Client: Here are the target, a WXG100 family type VII secretion target from Microbacteriaceae, and a 90-residue minibinder.

Target: MAGVIADPKDLRNVRSALDRCQKDIDRALAQVRGTLRSANWRDDRRVKFEKDLESLLGSIARFSKDADELKTYLGRKADELDRFLSN

Starting binder: MKKKEKSKKVLEEIIEDLEALKERFKKEMPGLGPDPESWPYYASLYLESPIDQLRPELDEDAPPVEAAFLAIKINVLDQIIELLEKAVEQ

In silico complex, binder last:
Amino acid sequence: MAGVIADPKDLRNVRSALDRCQKDIDRALAQVRGTLRSANWRDDRRVKFEKDLESLLGSIARFSKDADELKTYLGRKADELDRFLSN
Amino acid sequence: MKKKEKSKKVLEEIIEDLEALKERFKKEMPGLGPDPESWPYYASLYLESPIDQLRPELDEDAPPVEAAFLAIKINVLDQIIELLEKAVEQ
Repeated sequence: MAGVIADPKDLRNVRSALDRCQKDIDRALAQVRGTLRSANWRDDRRVKFEKDLESLLGSIARFSKDADELKTYLGRKADELDRFLSN
Repeated sequence: MKKKEKSKKVLEEIIEDLEALKERFKKEMPGLGPDPESWPYYASLYLESPIDQLRPELDEDAPPVEAAFLAIKINVLDQIIELLEKAVEQ
């Protein structure tokens, strides 16, 4: 039964793209935090922003955990396909 | 008084920088993907979904993986921008 079977290279390319996605998100967060730290922002608006941001960080952390598991899965699947195709 | 105006200017500068980052991401991934109007839906699926939702061989209607990752990055930046805009308005 023929399904869509990814080339091992395609699986590893998806892993690399996912890794870059995670790093790009981390860079954006670091940029926000760095600028806010230097801005000396200390009023009630900052307290509310940090509380709301904490919720978003939770979603990002869950995404990042799932992405790490997916990257591991993709690597193992690519290795399995390499061995299968080399026969 | 002037602290509030200085903070507002800094927040607006961050927003502007994040908008520019969004545009850079869009230019790095040419628009050969699925209908952009569906991207927010797929971004929410991939940001909150179990690992299986990112296996493209199981969903013939899903956008290409590159478009899905673009949508995720845009969605995260949009959420950060929204939080900053709320802070500016208060």

What is the site like?

Consultant: It is a long, mostly helical surface, with nonpolar residues such as Val32, Phe49 and Phe63, scattered charges, and a loop carrying Trp41. The binder meets it mainly through helices 1 and 4. All structures and binding outcomes here are computed, not measured.

Client: The starting binder is our baseline. Its Leu18, in helix 1, grazes target Val32. Would Leu18Ser be expected to raise or lower binding?

Consultant: It is predicted to lower it. No reliable pose emerges. Small, polar serine may remove packing that supports the helix, despite leucine's light contact with the target.

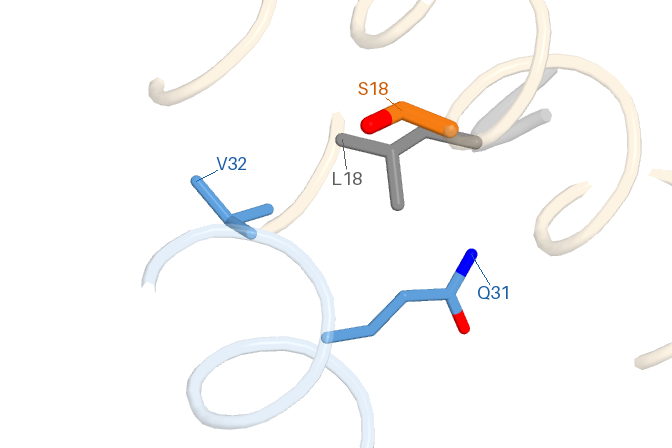
Leu18Ser near target Gln31 and Val32, with the old side chain gray, the new one orange and target residues blue. Dashes in these pictures mark polar contacts in a single prediction; the discussion ignores those that don't recur across predictions.

Client: Binder Leu47, in helix 2, rests on target Phe63, while Arg55, in a loop, brushes target Tyr73. Is Leu47Met/Arg55Met predicted to be tighter, looser or the same?

Consultant: About the same, by prediction, so neither swap is kept. Met47 reaches target Ser59, Ile60 and Phe63, and Met55 lies against Leu70 and Tyr73. The wider nonpolar contact brings no evident net benefit.

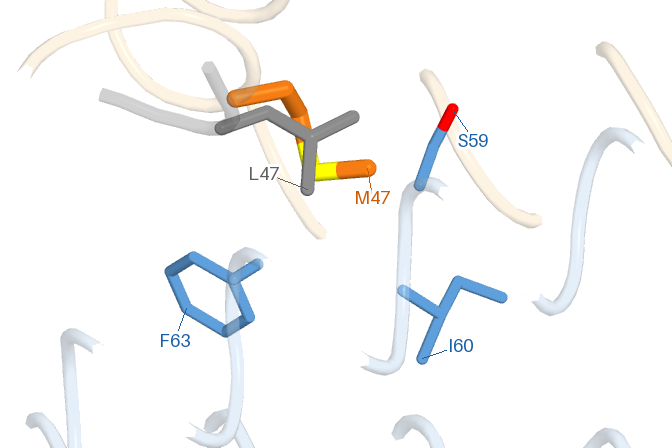
Leu47Met with target Ser59, Ile60 and Phe63.

Client: In helix 1, Leu11 sits against target Trp41, and Leu18 lightly touches Val32. Does Leu11Arg/Leu18Trp disrupt association?

Consultant: Yes, predicted association is weaker, with no dependable pose. A charge in a nonpolar patch or an oversized ring could be responsible, but this step cannot separate them.

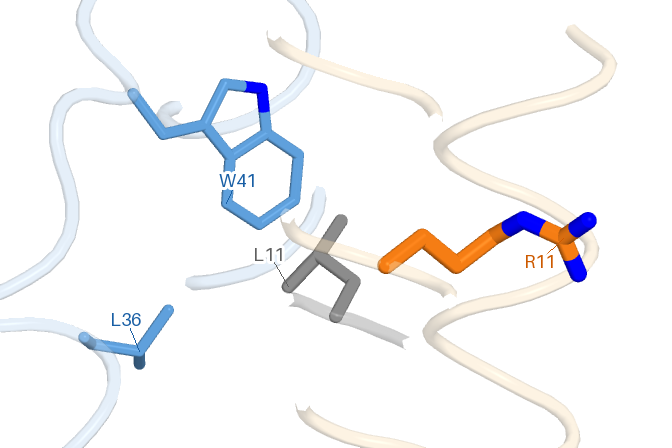
Leu11Arg with target Leu36 and Trp41.

Client: Phe25, also in helix 1, leans on target Asp24. Does computed binding rise after Phe25Thr?

Consultant: No, it is predicted to fall, and the binder's placement becomes uncertain. Threonine is smaller and less suited to helices, so it may cost both packing and local stability.

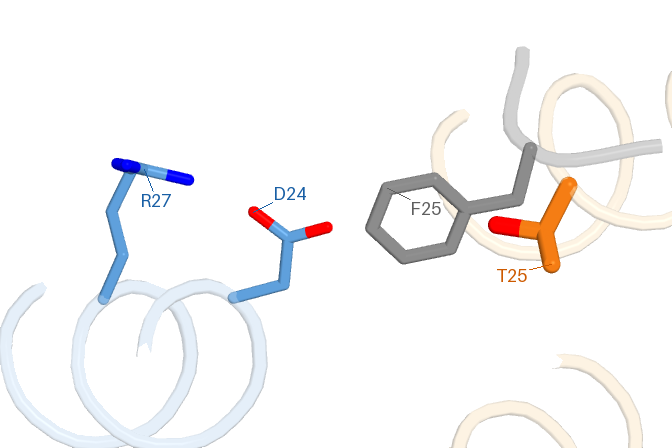
Phe25Thr beside target Asp24 and Arg27.

Client: Ile51, in helix 3, contacts target Glu69 and Leu70. Which is expected to bind more strongly, Ile51Phe or the baseline?

Consultant: Neither; they look equivalent in the predictions. The ring meets the same residues, which suggests room for bulk but little reward for it. Ile51 stays.

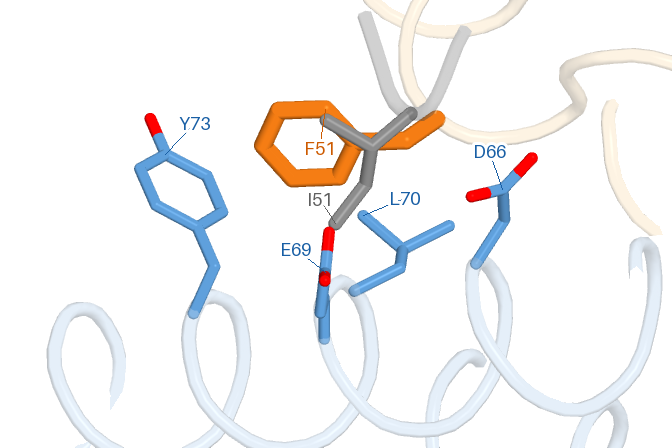
Ile51Phe among target Asp66, Glu69, Leu70 and Tyr73.

Client: Back to Leu47, which lies on target Phe63. A quick check on Leu47Gln: gain, loss or wash?

Consultant: A predicted gain, and this becomes the baseline. Gln47 only skims target Arg62, while binder Tyr46 now settles on Phe63, and binder Ile72 loses touch with Cys21. A polar side chain may let its aromatic neighbour take over, though the contacts don't fully explain the improvement.

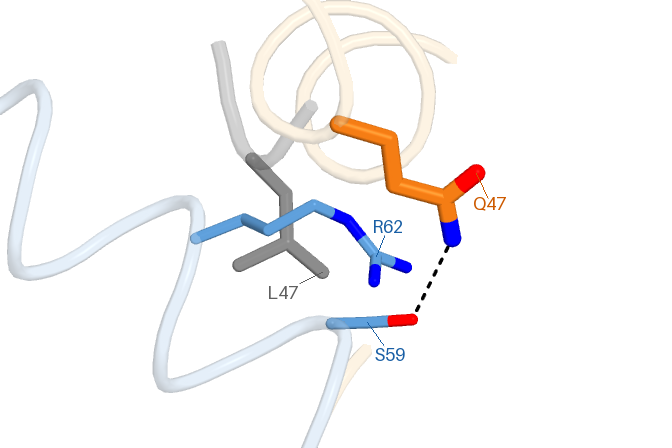
Leu47Gln near target Ser59 and Arg62, with the old binder laid onto the new pose.

Client: Pro30, in a binder loop, has no lasting target contact. Is Pro30Arg predicted to raise or lower binding?

Consultant: The expected effect is to lower it, and no convincing pose is found. Contacts don't account for this. Proline restricts the backbone, so it may help shape the turn after helix 1.

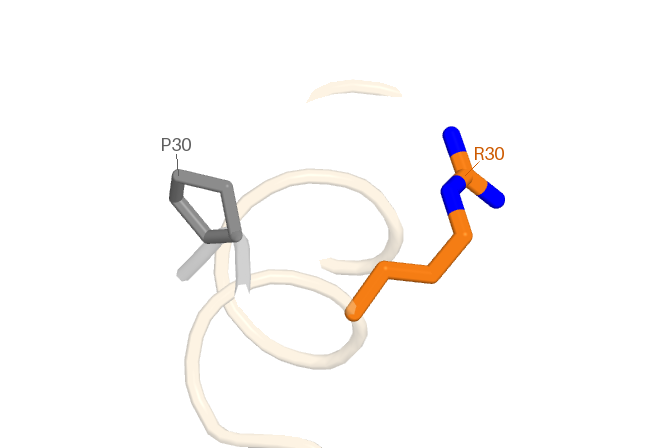
Pro30Arg laid onto the earlier design's pose, with no target residue close enough to draw.

Client: Leu21, in helix 1, just reaches target Ala28. What is the verdict on Leu21His?

Consultant: Looser, as modelled, even though His21 forms a hydrogen bond to target Gln31. That bond may not repay the cost of putting a polar ring in a nonpolar spot.

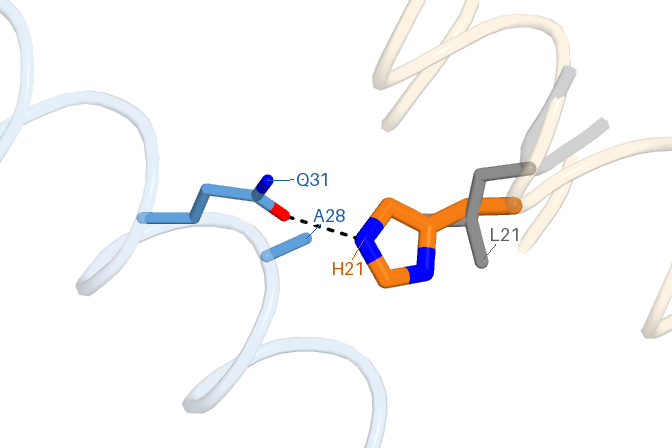
Leu21His with target Ala28 and Gln31.

Client: Lys73, in helix 4, lies along target Cys21 and Asp24 and forms a salt bridge with Asp24. Does Lys73His disrupt association?

Consultant: Yes, predicted association is severely disrupted, and no trustworthy pose remains. Histidine is shorter and mostly uncharged, so it probably replaces neither lysine's charge pairing nor the packing of its long chain.

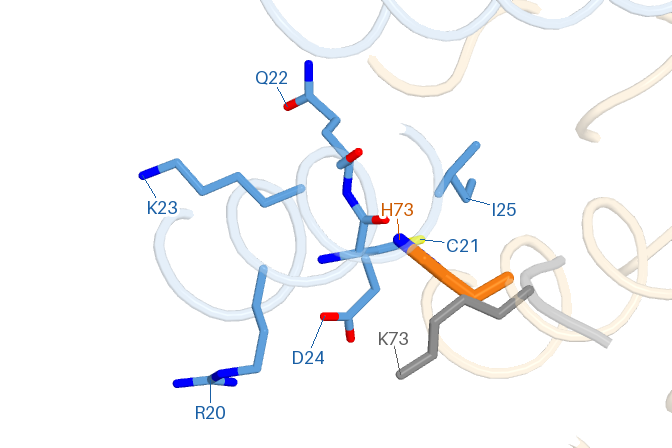
Lys73His laid onto the earlier design's pose, near target Cys21, Asp24 and Ile25.

Client: Lys3, at the start of helix 1, makes no consistent target contact. Does modelled binding rise with Lys3Gln?

Consultant: No, predicted binding stays flat. Gln3 brushes Asn40 in the target's loop, apparently too lightly to matter. The baseline stands.

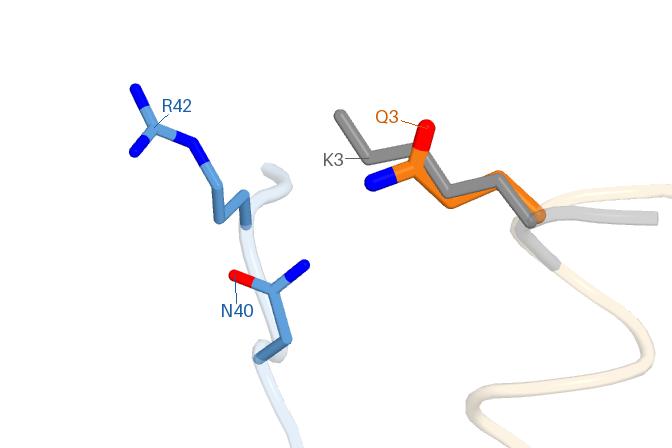
Lys3Gln near target Asn40 and Arg42.

Client: Ala87, near the end of helix 4, touches target Trp41 and has a backbone hydrogen bond with Arg45. How does Ala87Tyr rank against the baseline?

Consultant: The variant is predicted to be far stronger, and becomes the baseline. Tyr87 keeps the Arg45 bond, presses against target Lys48 and Phe49, and hydrogen-bonds to Asp52. Binder Ser7 also gains a hydrogen bond to Arg45, while binder Gln90 loses contact with it. Tyrosine seems to suit this mixed surface, offering a ring for packing and a hydroxyl for the acid.

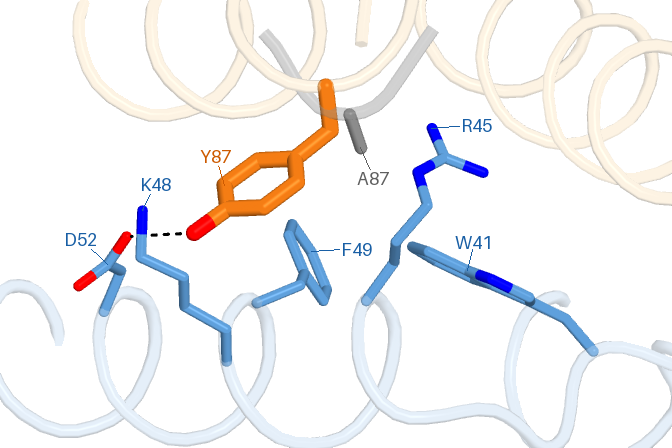
Ala87Tyr with target Trp41, Arg45, Lys48, Phe49 and Asp52.

Client: Ala68, in helix 4, has no regular partner on the target. Is Ala68Leu a gain, loss or wash?

Consultant: A predicted wash, so it is dropped. Leucine finds no steady partner either, so its extra bulk probably misses the interface.

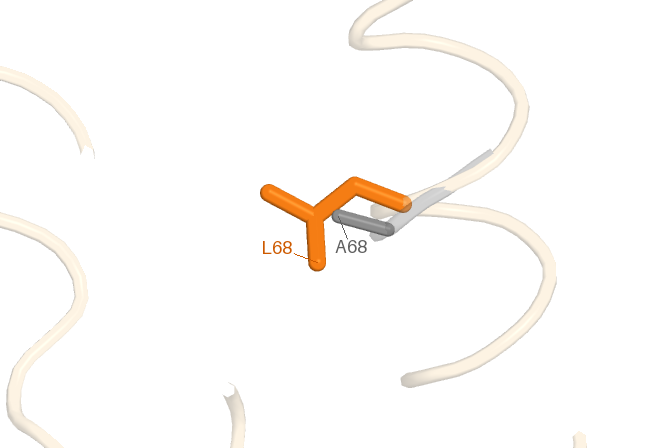
Ala68Leu, with no target residue near enough to draw.

Client: Take Leu21 again, with its faint contact to target Ala28. Would Leu21Val be expected to raise or lower binding?

Consultant: Neither; predicted binding is essentially unchanged, and leucine stays. Val21 grazes target Gln31. Together with the histidine result, this suggests that aliphatic character matters more here than exact size.

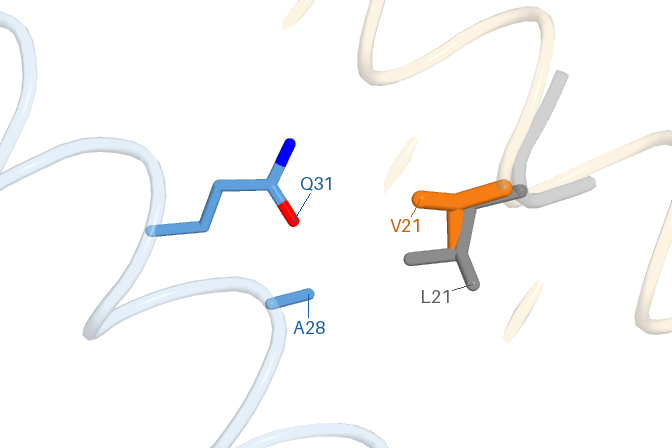
Leu21Val beside target Ala28 and Gln31.

Client: Phe69, in helix 4, covers target Ala17, Leu18 and Cys21. Is Phe69Glu predicted to be tighter, looser or the same?

Consultant: The same, as modelled, so Phe69 remains. Glu69 still meets Ala17 and Cys21 and forms a salt bridge with target Arg20, but sits near the like charge of Asp24. Elsewhere, binder Pro56 picks up target Leu11, while binder Leu54 and Lys73 lose Leu70 and Ile25 respectively. The gains and losses plausibly cancel.

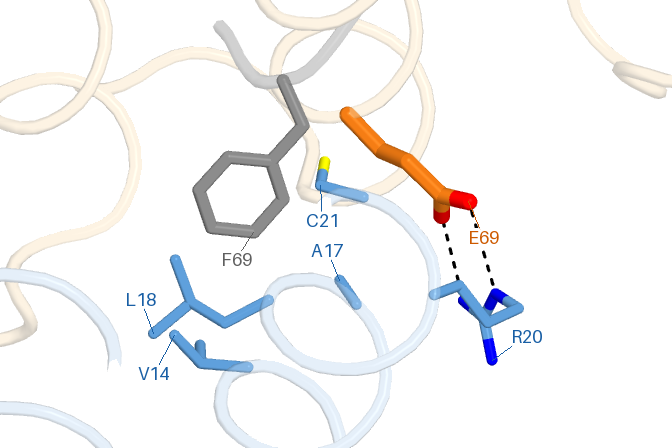
Phe69Glu among target Val14, Ala17, Leu18, Arg20 and Cys21.

Client: In the current baseline, binder Leu18 sits against target Val32. Does Leu18Phe disrupt association?

Consultant: Yes, the predicted loss is large. Phe18 still meets Val32, but binder Ile14 loses its contacts with Val32 and Leu36, perhaps because the ring wedges the helices apart. Since serine also fares worse, this position seems to need leucine's middling size and nonpolar character.

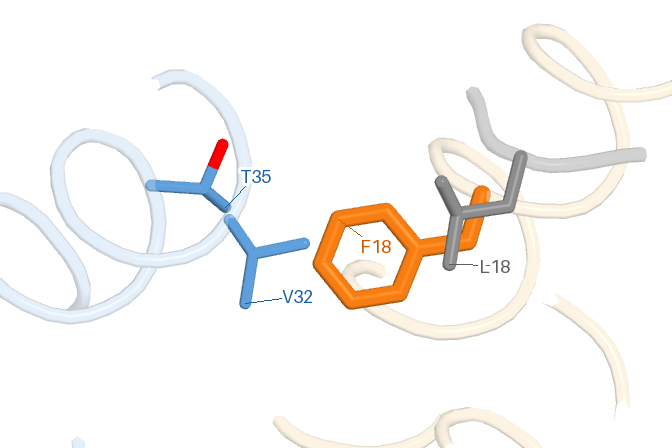
Leu18Phe with target Val32 and Thr35.

Client: In helix 1, Lys3 has no steady contact, while Ser7 touches target Trp41 and hydrogen-bonds to Arg45. Does computed binding rise after Lys3Gln/Ser7Met?

Consultant: Yes, it is predicted to rise, and both swaps are kept. Gln3 hydrogen-bonds to the backbone of target Arg42 and rests on Arg42 and Asp43, while Met7 lies across Trp41 and Arg45. Binder Lys4, Lys6 and Val10 add contacts, though binder Lys86 loses its salt bridge with Asp52 and Tyr87 its bond to Arg45.

Methionine's flexible, nonpolar chain plausibly suits tryptophan's ring. Lys3Gln alone made no difference on an earlier baseline, but Ser7Met is untested alone, so the two may cooperate.

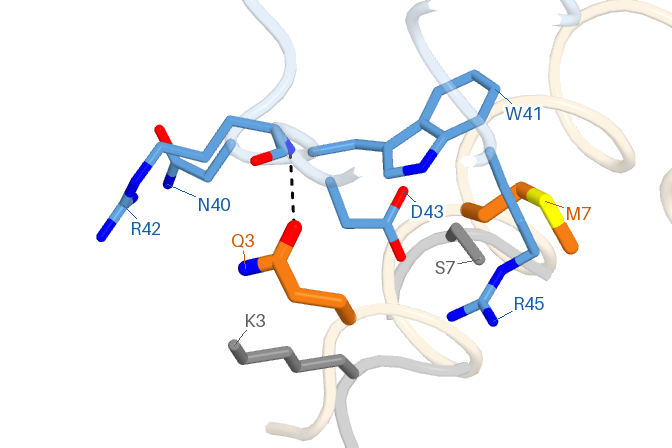
Lys3Gln/Ser7Met with target Asn40, Trp41, Arg42, Asp43 and Arg45.

Client: Which design is best overall?

Consultant: The one carrying Lys3Gln/Ser7Met/Leu47Gln/Ala87Tyr. Its predicted binding is far better than the starting design's, and its interface is modelled with confidence.

Final binder: MKQKEKMKKVLEEIIEDLEALKERFKKEMPGLGPDPESWPYYASLYQESPIDQLRPELDEDAPPVEAAFLAIKINVLDQIIELLEKYVEQ

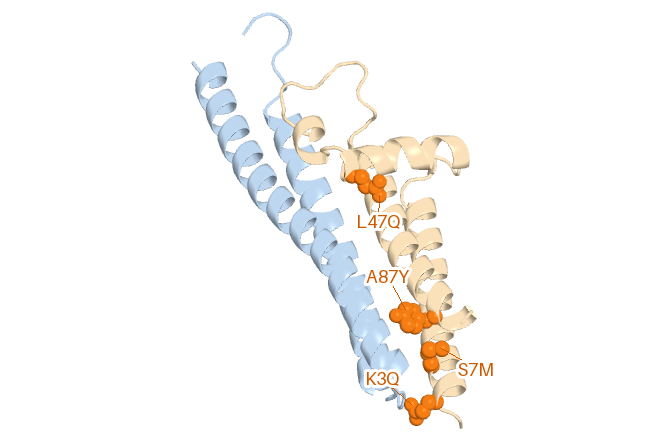
The final complex, with the target pale blue, the binder pale orange and the side chains that differ from the start as orange spheres.

Client: So what does this target want from a binder?

Consultant: The predictions favor a nonpolar stripe along helix 1. Binder Met7, Val10 and Leu11 gather around target Trp41, Ile14 and Leu18 meet Val32, and Gln3 bonds to the loop's backbone. Position 18 does best with leucine, 21 accepts leucine or valine, and 25 prefers phenylalanine to threonine.

On helix 4, they favor a long, positive side chain at 73 for target Asp24, and tyrosine at 87 for Lys48, Phe49 and Asp52. Between them, binder Val76, Ile80, Leu83 and Leu84 supply nonpolar packing. Position 69 tolerates either phenylalanine or glutamate, and 47, in helix 2, prefers glutamine to leucine.

They argue against shrinking or enlarging position 18, putting histidine at 21 or 73, and disturbing Pro30. Extra bulk at 51 or 68 offers no predicted benefit, and a new contact alone is no assurance of a better design.